# A helical minibinder against an EfeO-type cupredoxin-like domain

The target was an EfeO-type cupredoxin-like domain-containing protein from an Acidimicrobiaceae bacterium, possibly just one domain of it. Its site was built mostly from loops, with a little strand and helix. All structures and binding effects here came from computation rather than measurement.

Target sequence: MFVTLRGGGESTSPDPPGLTTITAIDFAYSPELIKTGGDVTLRLRNEGAVYHDLRIEGIDDFSLEALPDEDDTGSVKLESGSYVLFCSVPGHQDAGMIGELLVS

Starting binder, 76 residues: QSKSKFLSPEEEKLIMIVNDGMQQFKILVAKLNSGKGSSSTERMMEKLYKALKKKVKGNPEAKELFEEKYDEIMNS

Predicted complex (target, then binder):
Amino acid sequence: MFVTLRGGGESTSPDPPGLTTITAIDFAYSPELIKTGGDVTLRLRNEGAVYHDLRIEGIDDFSLEALPDEDDTGSVKLESGSYVLFCSVPGHQDAGMIGELLVS
Amino acid sequence: QSKSKFLSPEEEKLIMIVNDGMQQFKILVAKLNSGKGSSSTERMMEKLYKALKKKVKGNPEAKELFEEKYDEIMNS
């Protein structure tokens, strides 16, 4: 099952099953809402001009970080629920760099 | 005074990007100057510099801001 991107900019192709790509643009994630199963694999792709990371509130062992034009991929097992994704770089969350992960 | 009294959303965002990216750059330079830097610090500085320079290439005012911030950081 492919995840179809609906928000944010146009994507070049859908992600393969089990991988969800989140594009960091200064200062936003695209898409802002992500739906996955409990075996979560995320790719942070930085298409901006500044450093960004991606953290999951309450899940201290997971983080992704990327310099401009780089990406990072990581996996984590999560219980069903709603999780907040955010960038921990000072000022970025306040500027709108926050998202939601719905795990079913 | 510049003729642009209202920046487009894109121009406002570009100025924000330059200010934020140069603040990140300033932090890295301070890390090097304090003796706490590494080759990773230098790599991050290079990536930020190149990305910001590329980002402002099409906007003379943003490019000037970027260059002014760079000079301030490197001469302080």
């Amino acid at each position: 099952m492919f995840v179809t991107l609906r928000g944010g900019g146009e994507s070049t192709s859908p992600d393969p099953p089990g991988l969800t790509t989140i594009t960091a643009i200064d200062f936003a994630y695209s898409p802002e809402l992500i739906k996955t199963g409990g075996d979560v694999t995320l790719r942070l792709r930085n298409e901006g001009a500044v450093y960004h990371d991606l953290r999951i509130e309450g899940i201290d062992d997971f983080s992704l970080e990327a310099l401009p034009d780089e990406d990072d991929t990581g996996s984590v097992k999560l219980e069903s629920g709603s999780y907040v994704l955010f960038c921990s770089v000072p000022g970025h969350q306040d500027a709108g760099m926050i998202g939601e992960l719905l795990v079913s | 005074q510049s003729k642009s009294k209202f920046l487009s959303p894109e121009e406002e965002k570009l100025i924000m990007i330059v200010n934020d990216g140069m603040q990140q750059f300033k932090i890295l330079v301070a890390k090097l100057n304090s003796g706490k830097g590494s080759s990773s610090t230098e790599r991050m500085m290079e990536k930020l510099y190149k990305a910001l320079k590329k980002k402002v290439k099409g906007n003379p005012e943003a490019k000037e801001l970027f260059e002014e911030k760079y000079d301030e950081i490197m001469n302080s």

The binder presented two helices. On helix 1, Lys13, Met16, Ile17, Asp20 and Gln24 faced the target's Asp26, Phe27, Tyr51 and His92. On helix 2, Arg43, Met44, Lys47, Leu48, Ala51 and Lys55 faced the target's Ala49, Val50, Leu67, Pro68 and Glu70. Each step swapped binder residues in the template, the best design up to that point.

## The two contact helices

Step 1. Under Asn19→Gln, predicted affinity for the target held roughly steady. Neither amide made a lasting target contact from this helix 1 position, so the extra methylene presumably had nothing to reach. The template kept Asn19.

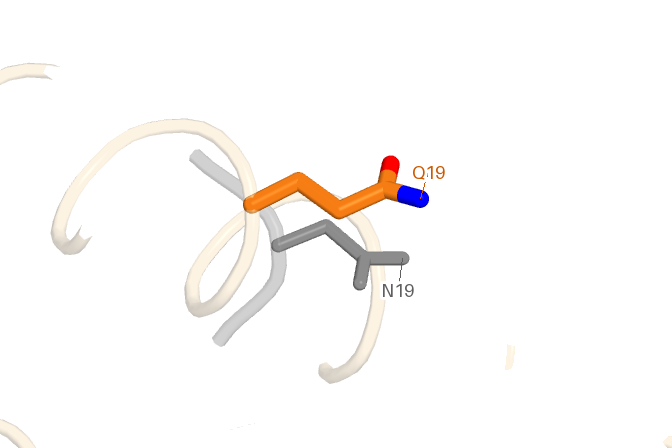
Asn19→Gln, with no target residue near enough to draw; close-ups show old side chains in gray, new ones in orange and target residues in blue. These views use one predicted model apiece and draw its polar contacts as dashes; only those that persist from model to model count as bonds in the text.

Step 2. The Met44→Leu, Leu48→Val, Leu52→Met variant was predicted to bind far less avidly than the template. Met44 had rested on the target's Leu67 and Leu48 on its Val50 and Pro68, while Leu52 grazed Ala49 and Val50. The variant could not be placed reliably, perhaps because this hydrophobic face needed shape as well as greasiness.

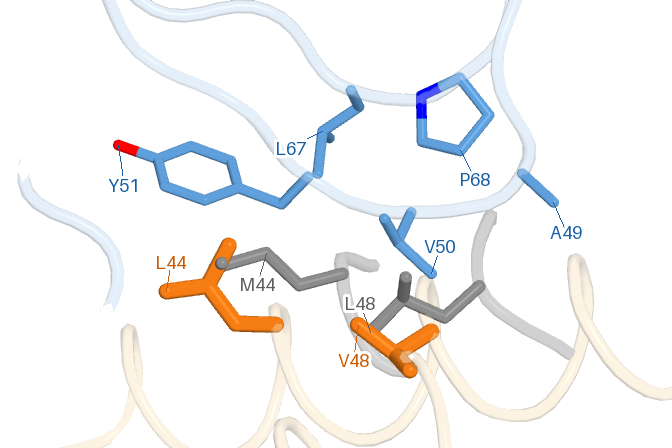
Leu48→Val and Met44→Leu beside the target's Val50, Leu67 and Pro68.

Step 3. According to the prediction, Ile17→Val with Leu48→Trp made the binder much worse at holding the target. No trustworthy complex emerged. Valine trimmed a side chain that lay against the target's Asp26 and Phe27, while tryptophan may have crowded its Val50 and Pro68.

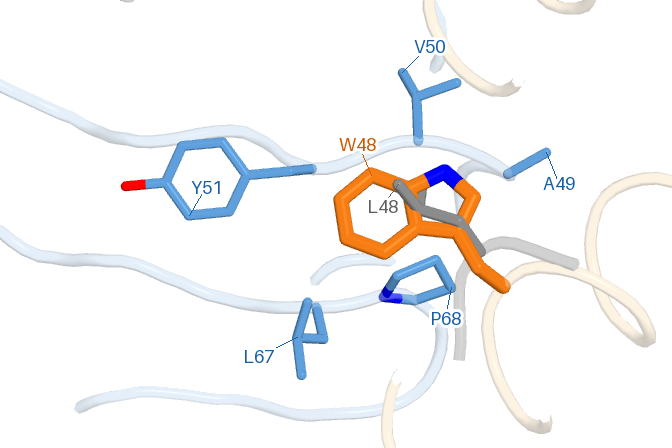
Leu48→Trp near the target's Val50, Tyr51 and Pro68.

Step 4. With Lys13→His and Ile17→Met, the binder was expected to bind far worse. Lys13 had hydrogen-bonded to the backbone of the target's Asp26, and Ile17 had covered Asp26 and Phe27. With the new arrangement uncertain, this step could not separate the two swaps.

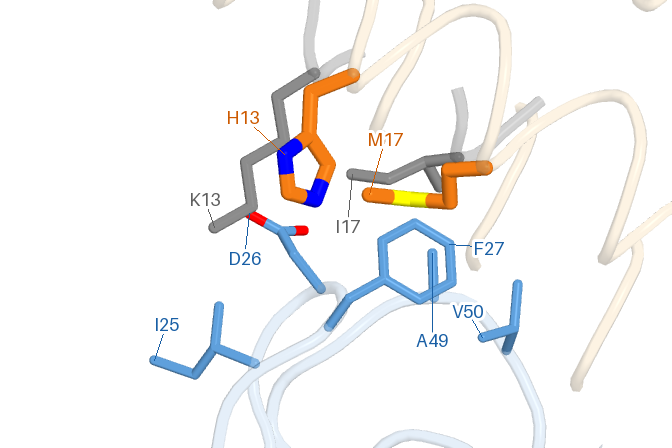
Ile17→Met and Lys13→His by the target's Asp26 and Phe27.

Step 5. Computed binding for Leu48→Phe was much weaker. This lone swap left no dependable binding mode. I infer that the spot against the target's Val50 and Pro68 suited leucine's compact fork better than a broad, rigid ring.

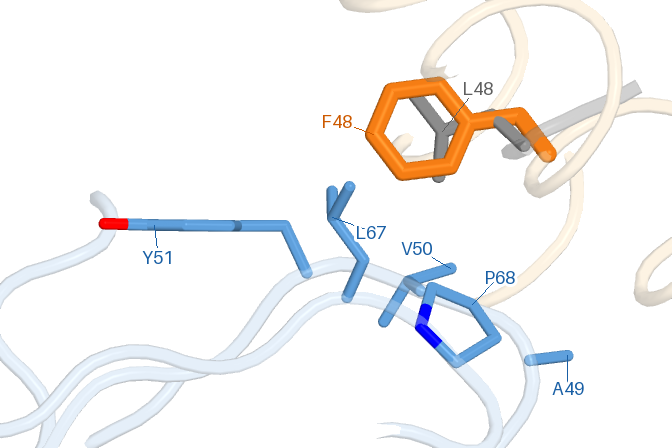
Leu48→Phe against the target's Val50 and Pro68.

Step 6. Under Lys47→His, Ala51→Gly and Lys55→Met, predicted affinity fell sharply, and the complex became ill-defined. Lys47 had lain along the target's Leu67, hydrogen-bonded to the Pro68 backbone and formed a salt bridge with Glu70, a combination that shorter, mostly neutral histidine would struggle to match. Ala51 had touched the target's Ala49 and Pro68, and Lys55 its Ala49, so those swaps may also have mattered.

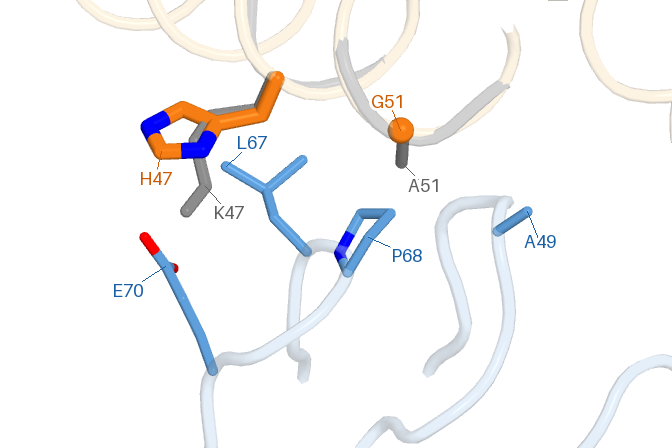
Lys47→His and Ala51→Gly, laid onto the template's pose, near the target's Ala49, Leu67, Pro68 and Glu70.

## Around the target's His92, Phe27 and Ala49

Step 7. The Asp20→Ile variant was modelled as binding much less avidly than the template. Asp20 had sat against the target's Phe27 and His92 and hydrogen-bonded to the histidine. Isoleucine cannot make that side-chain bond, which plausibly explains why no convincing complex remained.

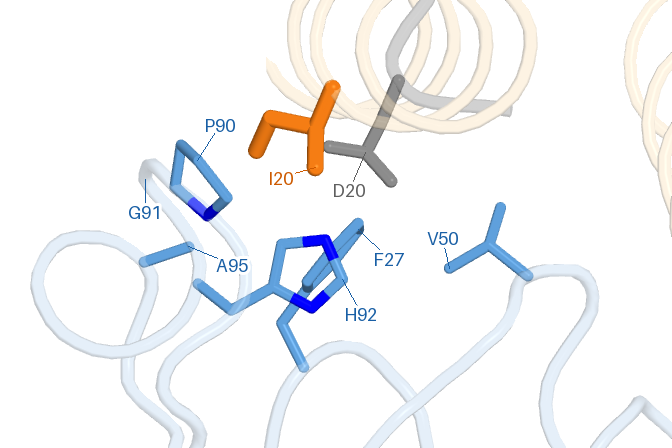
Asp20→Ile beside the target's Phe27 and His92.

Step 8. In the prediction, Met16→Gly, Ala51→Gly and Lys55→Arg left the binder far worse at holding the target, with no settled orientation. The glycines removed side chains that had met the target's Phe27, Ala49 and Pro68, and glycine also tends to loosen helices. Arginine preserved the charge near the target's Ala49, but its own effect was hidden.

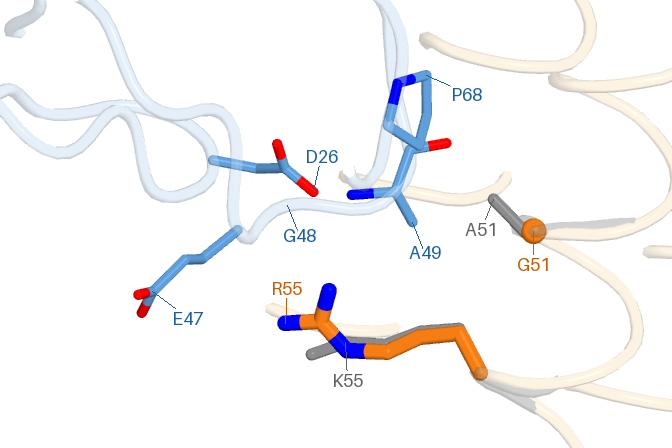
Lys55→Arg and Ala51→Gly, laid onto the template's pose, near the target's Ala49 and Pro68.

Step 9. Given Ile17→Val, Ala51→Glu and Leu52→Val, the binder was expected to bind much worse. Its placement was unreliable. The valines shortened side chains facing the target's Phe27 and Val50, and glutamate put a bulky charge where a methyl had met the target's Ala49 and Pro68. Any of these could have contributed.

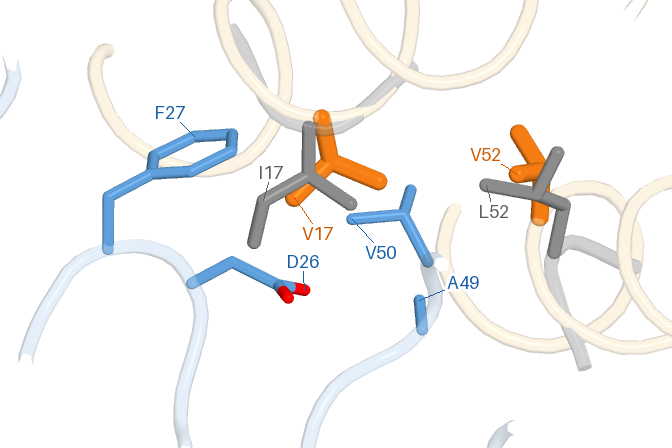
Ile17→Val and Leu52→Val near the target's Asp26, Phe27, Ala49 and Val50.

Step 10. For Asp20→Tyr, Lys47→Thr and Leu52→Ala, computed binding was far weaker, with no credible docking. Both the carboxylate that bonded to the target's His92 and the amine that paired with its Glu70 were gone, so each helix had probably lost a polar anchor. Alanine also shortened the binder's reach toward the target's Val50.

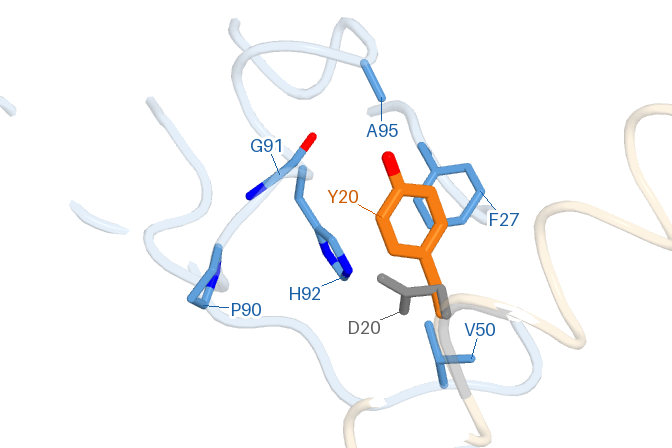
Asp20→Tyr, laid onto the template's pose, by the target's Phe27 and His92.

Step 11. Under Leu52→Arg, modelled affinity dropped steeply and the binder's position became uncertain. Leu52 had only brushed the target's Ala49 and Val50, so lost contact hardly explains this. A charge may have been unwelcome beside that nonpolar patch, or leucine may have supported the binder's own fold.

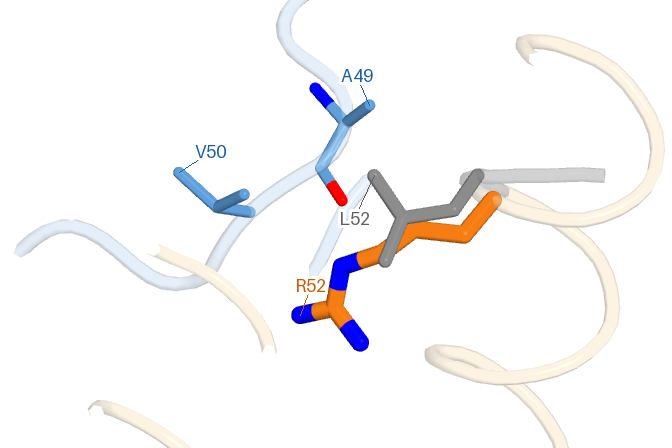
Leu52→Arg near the target's Ala49 and Val50.

## The charged rim and the hydrophobic center

Step 12. The Arg43→Ser variant was predicted to bind about as well as the template. The salt bridge to the target's Glu70 disappeared, as did the contact between the binder's Leu48 and the target's Pro68. The bridge was apparently dispensable, perhaps because the binder's Lys47 also paired with Glu70. The template retained Arg43.

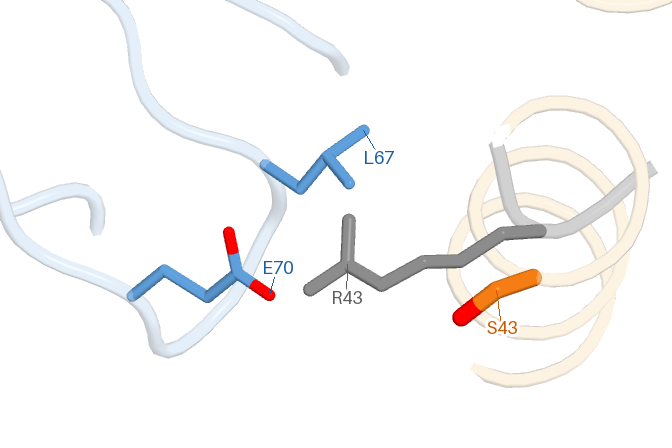
Arg43→Ser beside the target's Leu67 and Glu70.

Step 13. By the prediction, Lys13→Tyr with Leu52→Phe made the binder much worse at holding the target. Yet Tyr13 kept the hydrogen bond to the target's Asp26 backbone and added contact with Phe27, while Phe52 settled against the target's Val50. These contacts do not account for the loss.

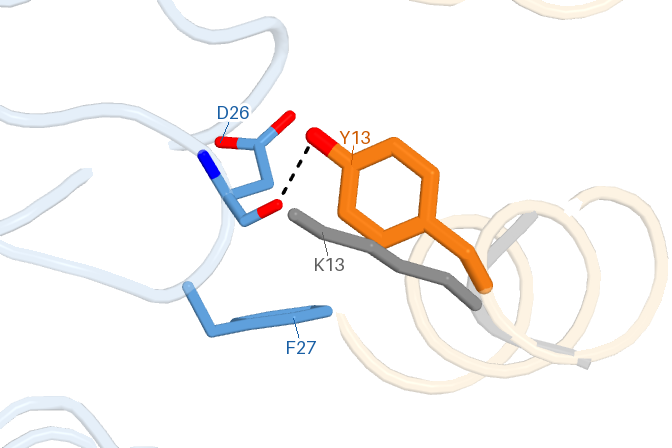
Lys13→Tyr by the target's Asp26 and Phe27, with the old binder laid onto the new pose.

Step 14. With Lys47→Val, Leu48→Ile and Leu52→His, the binder was expected to bind far worse. No reliable complex was found. Valine could not reproduce lysine's bonds to the target's Pro68 and Glu70, and the other swaps altered the face toward its Val50, so the cause remained unresolved.

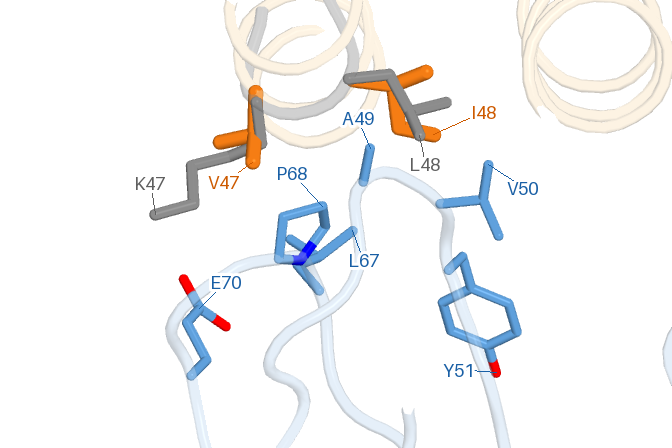
Lys47→Val and Leu48→Ile facing the target's Val50, Leu67, Pro68 and Glu70.

Step 15. Computed binding for Ile17→Phe was far weaker, with no well-defined complex. Another aromatic beside the target's Phe27 might look attractive, but isoleucine's place against Asp26 and Phe27 seemingly demanded a particular shape.

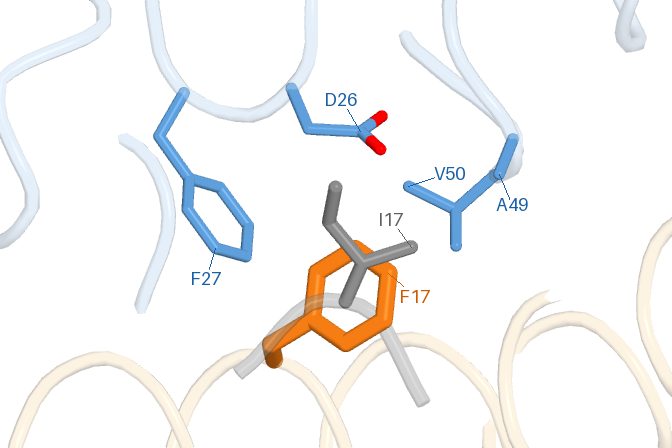
Ile17→Phe against the target's Asp26 and Phe27.

Step 16. Under Ile17→Val and Leu48→Val, predicted affinity went down a long way. Val17 still lay against the target's Asp26 and Phe27, whereas Val48 lost Val50 and merely skimmed Ala49, Leu67 and Pro68. That suggests position 48 was underfilled, although neither valine was tested alone.

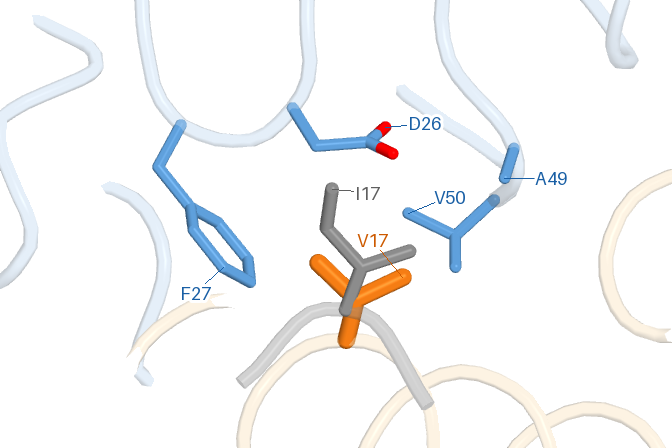
Ile17→Val beside the target's Asp26 and Phe27.

## Position 13 and the surrounding surface

Step 17. The Ser4→Tyr, Lys13→His variant was predicted to bind more avidly than the template, and replaced it. Loop position 4 made no steady target contact with either residue. His13 kept the hydrogen bond to the target's Asp26 backbone, while its packing shifted from Asp26 to Phe27. That ring contact may have helped, though the credit belongs to the pair. In hindsight, Ile17→Met became the likelier problem in step 4.

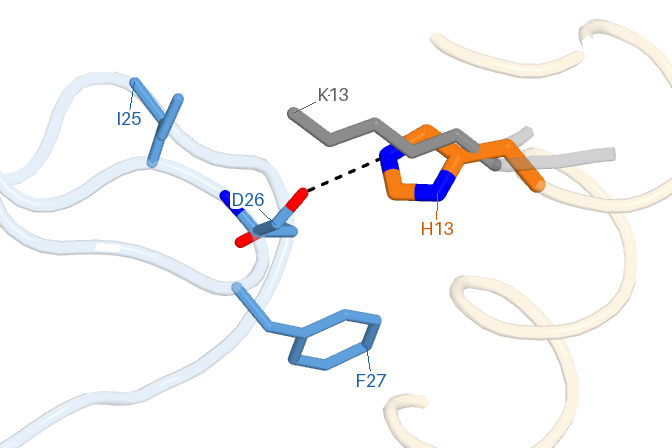
Lys13→His near the target's Ile25, Asp26 and Phe27.

Step 18. According to the prediction, Phe6→His, Glu12→Gln and Tyr70→His made the binder better at holding the target, and all three were carried forward. These positions, in a loop, helix 1 and helix 3 respectively, had no persistent target contact before or after. Any benefit was presumably indirect, through the binder's fold or charge.

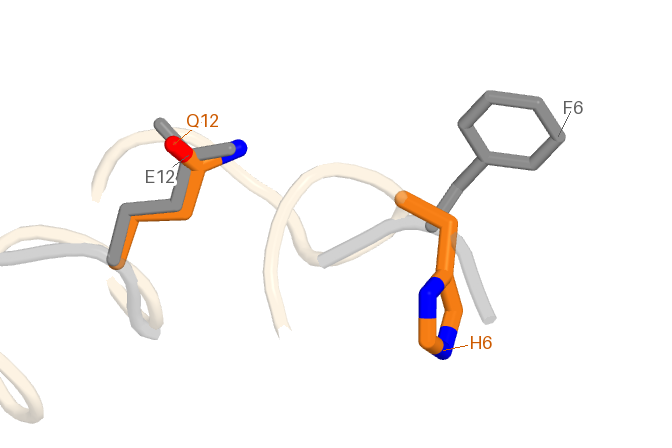
Phe6→His and Glu12→Gln, with no target residue within drawing range.

Step 19. With Ile27→Asp, the binder was expected to bind better, and the swap joined the template. Neither side chain held a contact from this helix 1 position, so the interface offers no explanation. Trading a possibly exposed hydrophobe for a charge may have suited the binder itself.

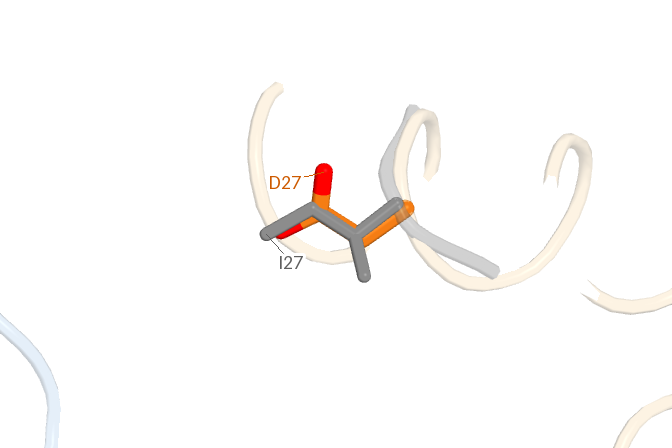
Ile27→Asp, with no target residue close enough to show.

## What this target wants from a binder

The best design came from step 19 and carried Ser4→Tyr, Phe6→His, Glu12→Gln, Lys13→His, Ile27→Asp and Tyr70→His. It was predicted to bind far better than the starting binder, with a confidently modelled interface.

Final binder: QSKYKHLSPEEQHLIMIVNDGMQQFKDLVAKLNSGKGSSSTERMMEKLYKALKKKVKGNPEAKELFEEKHDEIMNS

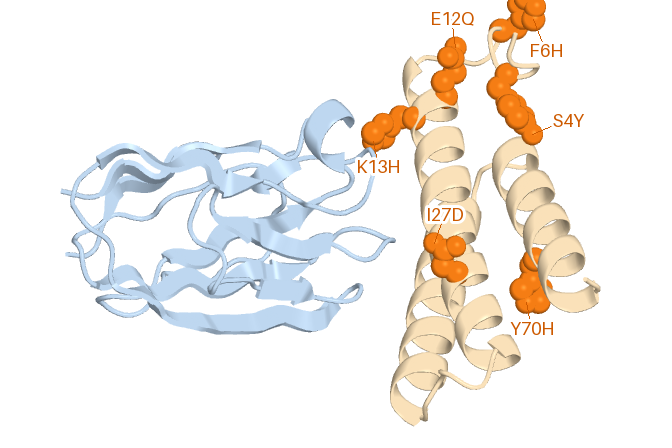
The final complex, with the target pale blue, the binder pale orange and side chains that differ from the start as orange spheres.

The predictions favored three binder residues most clearly: Ile17 against the target's Asp26 and Phe27, Asp20 hydrogen-bonding to its His92, and Leu48 against its Val50 and Pro68. They also favored keeping Leu52 despite its light contact. Phenylalanine at 17 or 48, isoleucine at 20 and arginine at 52 were each enough to wreck predicted binding.

The favored design also used His13 to bond to the target's Asp26 backbone and Lys47 to bridge its Pro68 backbone and Glu70, with Met16, Met44, Ala51 and Lys55 supplying packing. These were changed only in combinations, so their individual worth is less certain. Gln24, bonded to the target's Tyr51 backbone, went untested, and Arg43 appeared optional.

Overall, the predictions favored preserving the snug aliphatic center and its polar anchors, avoiding aromatic bulk or buried charge there, and seeking gains at the interface's edge and on the binder's outer surface.